# Designing a minibinder for a loop-rich protein surface

The surface covered here is built almost entirely from loops. It mixes exposed greasy side chains, glycines that leave the backbone open, and a scattering of positive charges. The target is a DUF2911 domain-containing protein from Flavobacteriales, and the binder is a 70-residue helical minibinder. Every structure and every binding outcome below was computed; nothing was measured in a lab.

Target sequence: MAIIDGAHIHIDYSSPRVRDRIIFGGLVGYNTVWQAGAHKATWIETSKDLLIGDKILPAGKYAFFTVPGKENWKVMFNSRWDQHGKDEYDEKENVVVLEVHSETLENVQEALTYEVEKIESDEGAISLTWERKKISIPFQVRTE

Starting binder sequence: RYEFLAPYLFPDNKENLADAIAEQKERDPGISEDDLAYKFFRSAAEGAAEFDGDERAEKMIEIIDELRRQ

Folding the sequences together gives this model.
Amino acid sequence: MAIIDGAHIHIDYSSPRVRDRIIFGGLVGYNTVWQAGAHKATWIETSKDLLIGDKILPAGKYAFFTVPGKENWKVMFNSRWDQHGKDEYDEKENVVVLEVHSETLENVQEALTYEVEKIESDEGAISLTWERKKISIPFQVRTE
Amino acid sequence: RYEFLAPYLFPDNKENLADAIAEQKERDPGISEDDLAYKFFRSAAEGAAEFDGDERAEKMIEIIDELRRQ
Repeated sequence: MAIIDGAHIHIDYSSPRVRDRIIFGGLVGYNTVWQAGAHKATWIETSKDLLIGDKILPAGKYAFFTVPGKENWKVMFNSRWDQHGKDEYDEKENVVVLEVHSETLENVQEALTYEVEKIESDEGAISLTWERKKISIPFQVRTE
Repeated sequence: RYEFLAPYLFPDNKENLADAIAEQKERDPGISEDDLAYKFFRSAAEGAAEFDGDERAEKMIEIIDELRRQ
């Protein structure tokens, strides 16, 4: 999907549409675990270790789960990437957990969208946008 | 009009529902109470079907849509 400082980053997700529904607070409850997609769990794969906050996410494949909040979201990179939705979500398998601020957008993002943004030569962000919310997870690529 | 479904669609989530309602009224102050209620209950029933696998959710969607037409 994207390459940041030699790290190959791939995100596999389902992209549902808003379709004039209330997403956060309706379709997706606040303060509840959500697979940040539809149907199968979203997973994120990186070919190099990433520094996220003060934690290291080792090279590998991880399910991405969220707990949406009004102002801040909890996000989790979980080692059990091969599951449907959140059916087998177990917090004991979280490898990296952090809180990120949710940005409120002026316009609706109709399709749930992930992006990998380059910030510096060795820094990027994984972003998720849907309806009027956007979160960004900054990371630094670790060179061995 | 839809409130009898609240225990099934918003169990133990009253605080979250109030916050969501306030947010929607901020963005569309002219929305009617019936339109807002319909959107919330319809969306929540869809989420129950899609994310929670609740077998009752399809029937709830039918009930909500029928009430909307009345």

On the target, the covered surface runs through R19 to I22, G25 to Y30 and W34 to A38, with K70, K86 and R132 nearby. The starting binder met it with two helices. On helix 2, N16 lay against Y30, D19 against K70 and Q24 against I22. On helix 3, K39 paired with D20, E46 with R19 and R21, and D52 with K86, while F40 and S43 sat at I22 and F51 nestled among L27, V28, W34, Q35 and A38. Each variant below is compared with the parent, meaning the best design so far.

## 1. A20Q/G47N

Both swaps put a larger polar side chain where the binder had a tiny residue. A20, on helix 2, made only light contact with the target's G25 and Y30. G47, on helix 3, just reached L27.

Our calculations indicated that A20Q/G47N disfavored complex formation with the target, so the parent stayed. The model gave no reliable pose, so new contacts can't be read. Crowding at these close-fitting positions is a plausible cause, but the two swaps can't be separated.

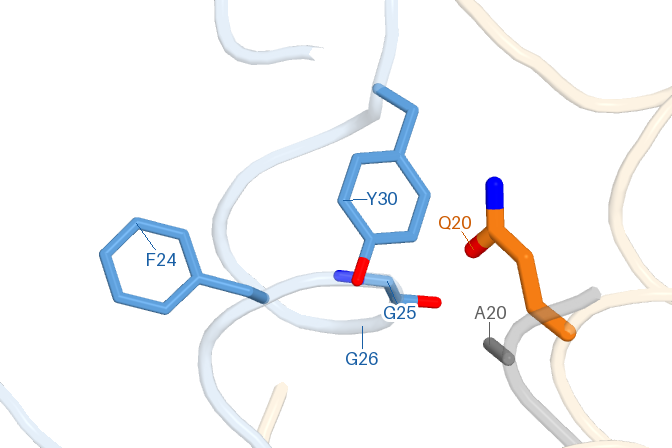
Close-up of A20Q on the binder, with the old side chain in gray, the new one in orange and target residues F24, G25, G26 and Y30 in blue. Only one of the repeated predictions is pictured each time, with dashes for its possible hydrogen bonds; some don't hold up in repeat predictions, and the text doesn't count them.

## 2. N16D/L17R/F51Y

N16 touched Y30 of the target, L17 had no steady contact, and F51 sat in the L27, V28, W34, Q35 and A38 pocket. The swaps brought a negative charge, a positive charge and a hydroxyl on an aromatic ring.

We scored the N16D/L17R/F51Y variant; predicted verdict, beneficial. All three swaps carried forward into a new parent. D16 kept Y30 and formed a salt bridge with K70, while Y51 stayed on L27, W34 and Q35 and hydrogen-bonded to the backbone of G37. R17 still touched nothing steadily, but R27 moved from R132 to a salt bridge with E131. The added polar contacts probably helped, though no single swap can take the credit.

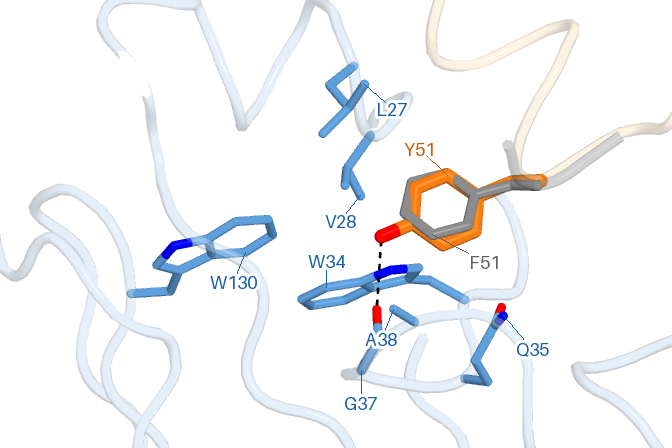
Close-up of F51Y on the binder, with target residues L27, V28, W34, Q35, G37, A38 and W130.

## 3. E50A/D52K

Both positions are near the end of helix 3. E50 grazed the target's A38 and H39, and D52 held a salt bridge with K86. The variant removed one negative charge and reversed the other.

My guess, from the predictions, is that E50A/D52K leaves binding about unchanged; the parent stayed. Neither A50 nor K52 made a steady contact, while R27 packed against R132. The D52 to K86 salt bridge may therefore be worth little in this setting.

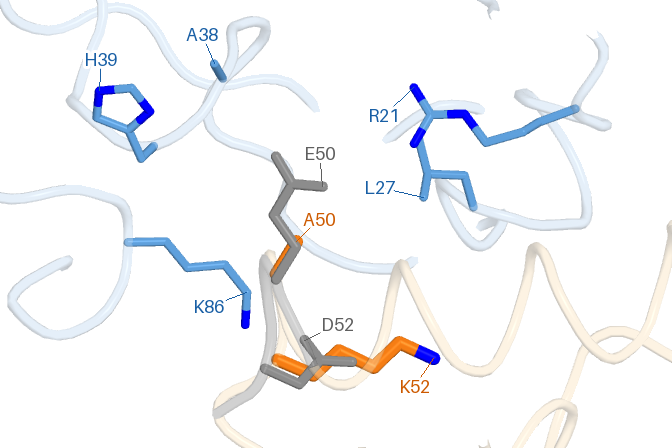
Close-up of E50A and D52K on the binder, with target residues R21, L27, A38, H39 and K86.

## 4. F40N/S43I/G47I

These three positions line helix 3. F40 packed on I22 and G25 of the target, S43 hydrogen-bonded to the backbone of I22 and touched G26, and G47 brushed L27. The variant made the greasy position polar and the two small ones bulky and greasy.

Our calculations indicated that F40N/S43I/G47I strongly disfavored complex formation with the target, and the parent stayed. No trustworthy pose came back. I43 can't make the side-chain hydrogen bond that S43 made, which may be part of the loss, but three swaps came together.

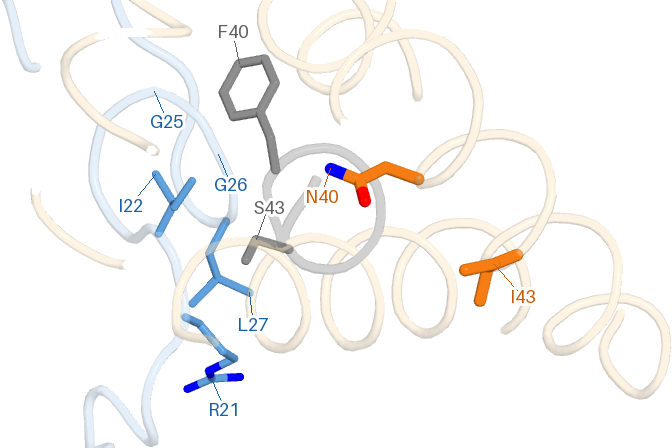
Close-up of S43I and F40N, with the variant laid onto the earlier design's pose and target residues R21, I22, G25, G26 and L27.

## 5. S43N/Y51E

S43 still held the backbone of I22, and Y51 covered L27, W34 and Q35 while bonding to the backbone of G37. N43 would be larger but still polar; E51 would trade an aromatic ring for a negative charge.

We scored the S43N/Y51E variant; predicted verdict, severely detrimental. The parent stayed, and the new pose was too uncertain to interpret. A charged side chain is a likely misfit beside L27 and W34, though S43N may share the blame.

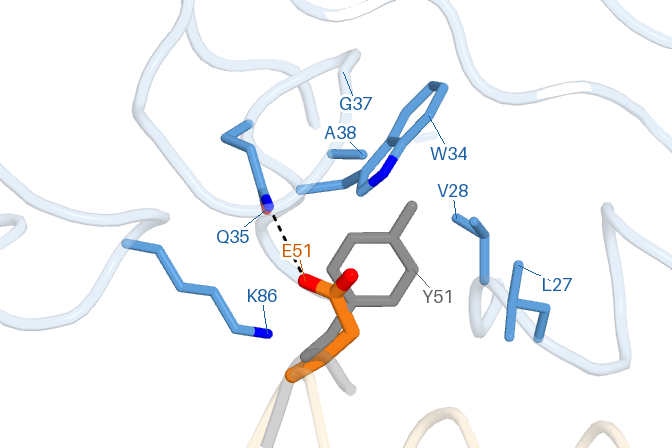
Close-up of Y51E on the binder, with target residues L27, V28, W34, Q35, G37, A38 and K86.

## 6. K39H/E46L

Two salt bridges on helix 3 were at stake. K39 paired with D20 of the target and lay along R21 and I22, while E46 paired with R19 and R21.

My guess, from the predictions, is that K39H/E46L weakens binding, so the parent stayed. The model settled on no dependable pose. Leucine has no charge to offer two arginines, and histidine is a weaker positive partner than lysine, so lost charge pairing is the natural inference.

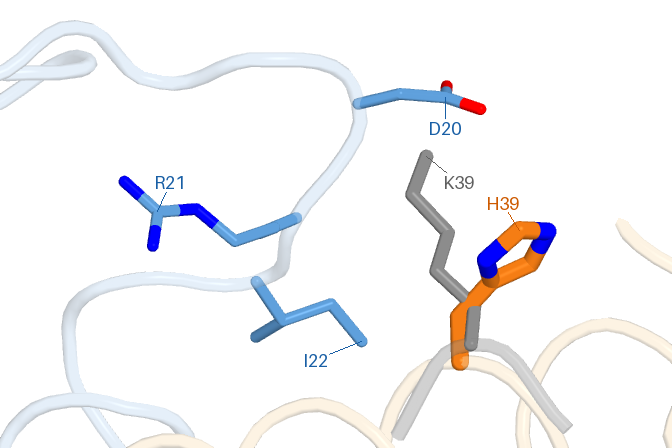
Close-up of K39H on the binder, with target residues D20, R21 and I22.

## 7. D12S/D52K

D12, at the start of helix 2, had no steady contact with the target. D52 was again the salt-bridge partner of K86.

Our calculations indicated that D12S/D52K was roughly neutral toward complex formation with the target, and the parent stayed. S12 and K52 both lacked steady contacts, and R27 left E131 to sit against R132, a like charge. As before, losing the K86 salt bridge carried little visible cost.

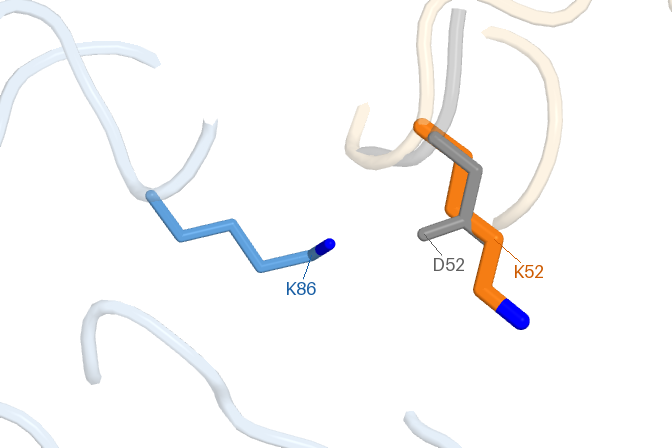
Close-up of D52K on the binder, with target residue K86.

## 8. F10P/D12S/Q24T

F10, in the loop before helix 2, skimmed G25 of the target. D12 was idle, and Q24 packed on I22.

We scored the F10P/D12S/Q24T variant; predicted verdict, beneficial. All three swaps joined the parent. P10 let go of the target, S12 settled on G29, and the shorter T24 kept I22. The unchanged N13 gained hydrogen bonds to the backbones of G25 and G26, although D16 lost its packing on K70 and R27 lost its salt bridge with E131. The new contacts near the glycines may explain the gain, but the three swaps remain entangled.

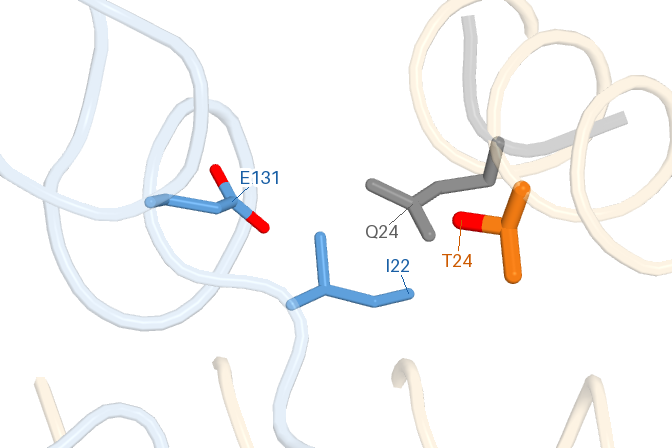
Close-up of Q24T on the binder, with target residues I22 and E131.

## 9. E50A/D52K

This pair returned on the new parent. E50 still only grazed A38 and H39 of the target, and D52 still bridged to K86.

My guess, from the predictions, is that E50A/D52K weakens binding here, so the parent stayed. A50 brushed H39, while K52 now sat near K86, positive beside positive. S12 also lost G29, and N13 lost its two backbone hydrogen bonds. Charge repulsion is a reasonable suspect, but the same pair had looked neutral on the earlier parent.

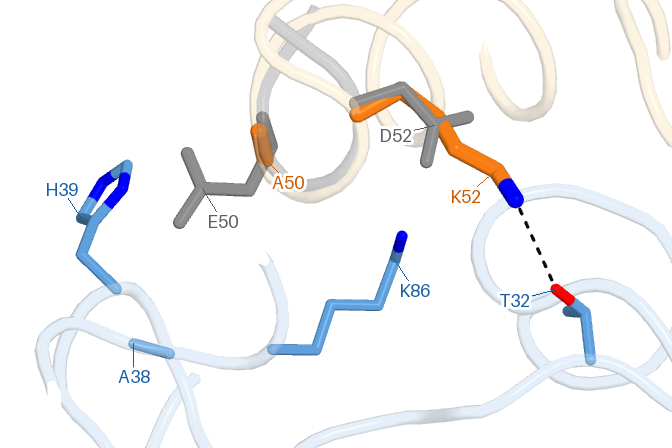
Close-up of D52K and E50A on the binder, with target residues T32, A38, H39 and K86.

## 10. F40I/E46A/Y51F

All three residues are on helix 3. F40 packed on I22 of the target, E46 bridged to R19 and R21, and Y51 packed on L27, W34 and Q35 with hydrogen bonds to W34 and the backbone of G37.

Our calculations indicated that F40I/E46A/Y51F strongly disfavored complex formation with the target; the parent stayed. I40 kept I22, but A46 only brushed R21 and L27, and F51 held just L27 and W34. S12 and N13 lost their contacts too. The missing salt bridges and hydrogen bonds likely mattered, in proportions this variant can't reveal.

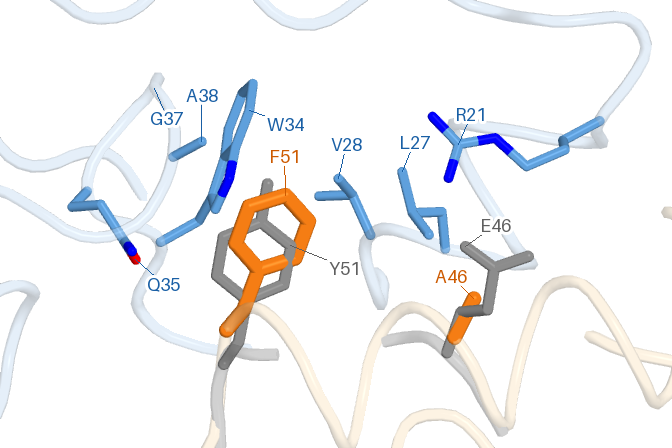
Close-up of Y51F and E46A on the binder, with target residues R21, L27, V28, W34, Q35, G37 and A38.

## 11. A20P/E50Q/Y51I

A20 packed on G25 of the target, E50 grazed A38 and H39, and Y51 held its pocket and both hydrogen bonds.

We scored the A20P/E50Q/Y51I variant; predicted verdict, detrimental. The parent stayed. P20 kept G25, Q50 had no steady contact, and I51 packed on L27, V28 and W34. Isoleucine filled greasy space but couldn't replace the tyrosine's hydrogen bonds, a likely contributor. Proline inside a helix may also have cost something.

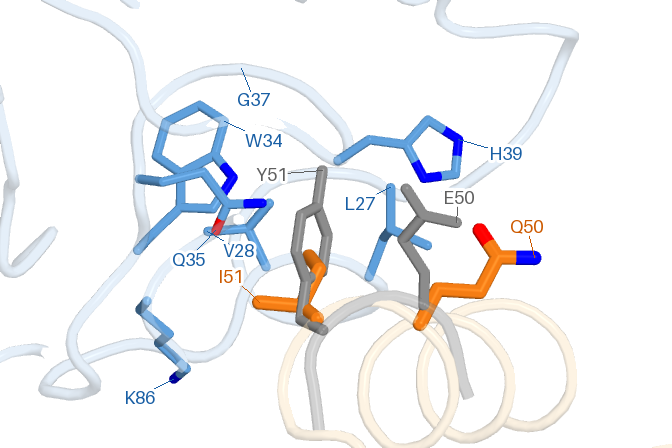
Close-up of Y51I and E50Q on the binder, with target residues L27, V28, W34, Q35, G37, H39 and K86.

## 12. D19P/E46Y

D19, on helix 2, formed a salt bridge with K70 of the target. E46, on helix 3, did the same with R19 and R21.

My guess, from the predictions, is that D19P/E46Y weakens binding greatly, so the parent stayed. P19 only skimmed Y30 and K70. Y46 hydrogen-bonded to R19 and packed on R21 and L27, so it was far from idle. Those contacts apparently didn't make up for two lost acidic partners and a proline within a helix.

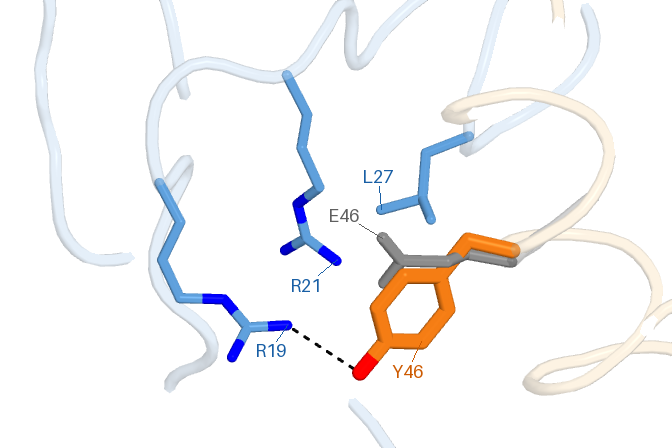
Close-up of E46Y on the binder, with target residues R19, R21 and L27.

## 13. N13A/E50A

N13, on helix 2, hydrogen-bonded to the backbones of G25 and G26 of the target. E50, on helix 3, grazed A38 and H39. Both became alanine.

Our calculations indicated that N13A/E50A favored complex formation with the target, and both swaps entered the parent. Neither alanine made a steady contact, though D16 now packed on G25. The contacts don't really explain this improvement, since two hydrogen bonds disappeared.

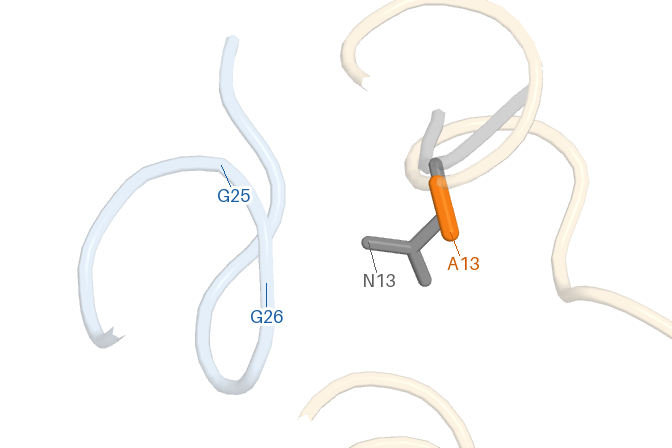
Close-up of N13A on the binder, with target residues G25 and G26.

## 14. D16N/A20Q/Y51L

D16 packed on G25 and Y30 of the target and hydrogen-bonded to the backbone of Y30. A20 lightly touched I22 and G25, and Y51 held its usual pocket.

We scored the D16N/A20Q/Y51L variant; predicted verdict, detrimental. The parent stayed. N16 bonded to K70 and the backbone of G25 while keeping Y30, and Q20 packed on I22. L51, however, kept only V28. The loss of the tyrosine's contacts is the likeliest culprit, though not an isolated one.

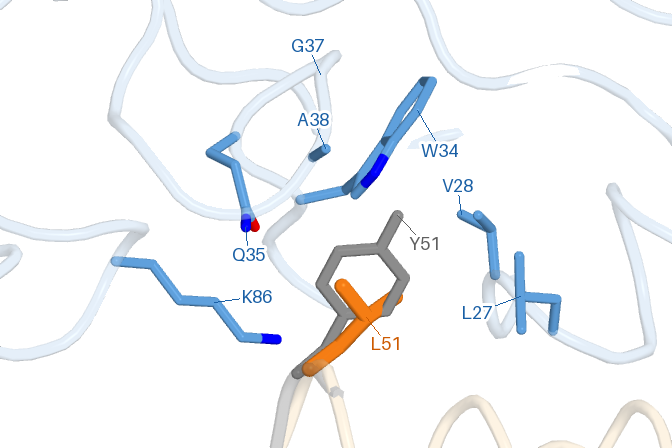
Close-up of Y51L on the binder, with target residues L27, V28, W34, Q35, G37, A38 and K86.

## 15. A44G/Y51A/D52E

A44 grazed G26 and L27 of the target, Y51 filled the W34 pocket, and D52 bridged to K86.

My guess, from the predictions, is that A44G/Y51A/D52E weakens binding; the parent stayed. G44 still brushed G26, A51 only grazed K86 and D87, and E52 lost steady contact despite keeping its charge. Alanine is too small to replace the tyrosine's broad contact, which probably hurt.

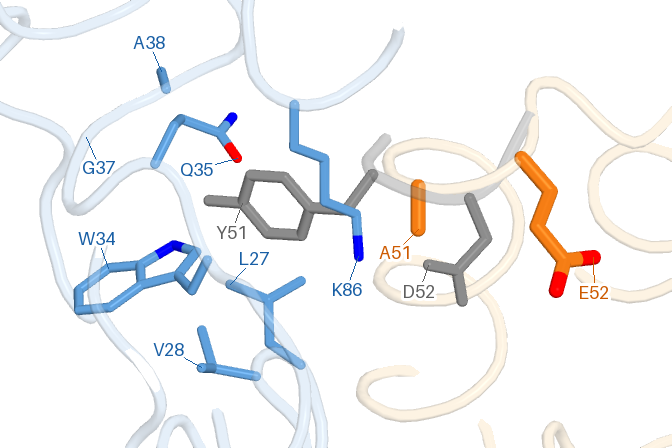
Close-up of Y51A and D52E on the binder, with target residues L27, V28, W34, Q35, G37, A38 and K86.

## 16. D16E/D19T/E23V

All three are on helix 2. D16 touched G25 and Y30 of the target and bonded to the backbone of Y30, D19 bridged to K70, and E23 grazed K70.

Our calculations indicated that D16E/D19T/E23V strongly disfavored complex formation with the target, so the parent stayed. E16 kept G25 and Y30 and picked up a salt bridge with K70, but T19 barely reached that lysine and V23 missed it. Removing two negative charges near K70 is a plausible reason.

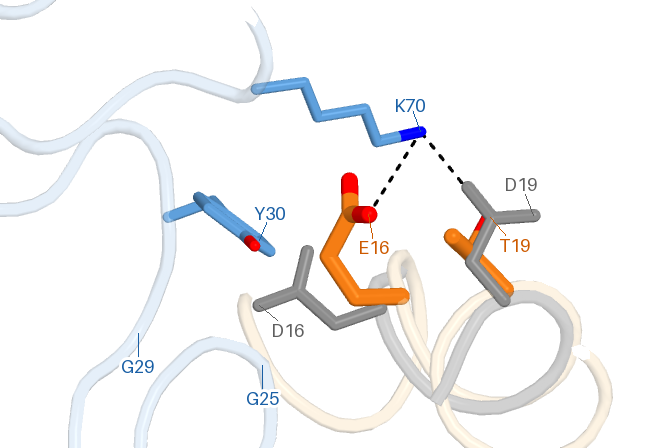
Close-up of D16E and D19T on the binder, with target residues G25, G29, Y30 and K70.

## The best design

The overall best was the N13A/E50A variant, which also carried N16D/L17R/F51Y and F10P/D12S/Q24T. It was predicted to bind far better than the starting design.

Final binder sequence: RYEFLAPYLPPSAKEDRADAIAETKERDPGISEDDLAYKFFRSAAEGAAAYDGDERAEKMIEIIDELRRQ

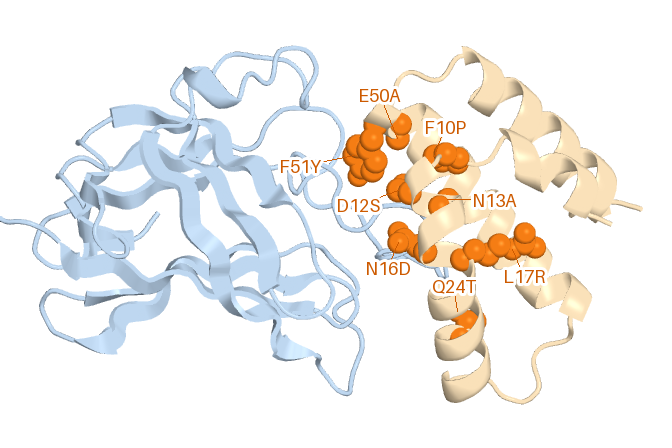
The whole final complex, with the target in pale blue, the binder in pale orange and the side chains that differ from the start as orange spheres.

## What this target wants from a binder

The predictions favor a tyrosine at position 51, where an aromatic ring can cover L27 and W34 while the hydroxyl group adds polar contacts. Phenylalanine, isoleucine, leucine, alanine and glutamate all fared worse there, though always alongside other swaps.

They also favor matching the target's charges: acids at 46 for R19 and R21 and at 19 for K70, and lysine at 39 for D20. Aspartate at 16 suits the Y30 and K70 region. D52 is less certain, since reversing its charge looked neutral twice and harmful once.

Where the helices run close to the target, small residues are the safer choice. Serine at 43 reaches the backbone of I22, and both larger replacements came in variants that fell sharply. Alanine at 20 and glycine at 47 also look best left alone, and phenylalanine at 40 is the better-supported partner for I22. At the edges, alanine at 13 and 50 was tolerated or better, a reminder that a visible contact isn't always worth keeping.

The things to avoid are bulk at the tight positions, a charge in the W34 pocket, and losing the acids that face the target's arginines and K70. Most of these swaps were tested in groups, so each lesson is a lead to test one swap at a time.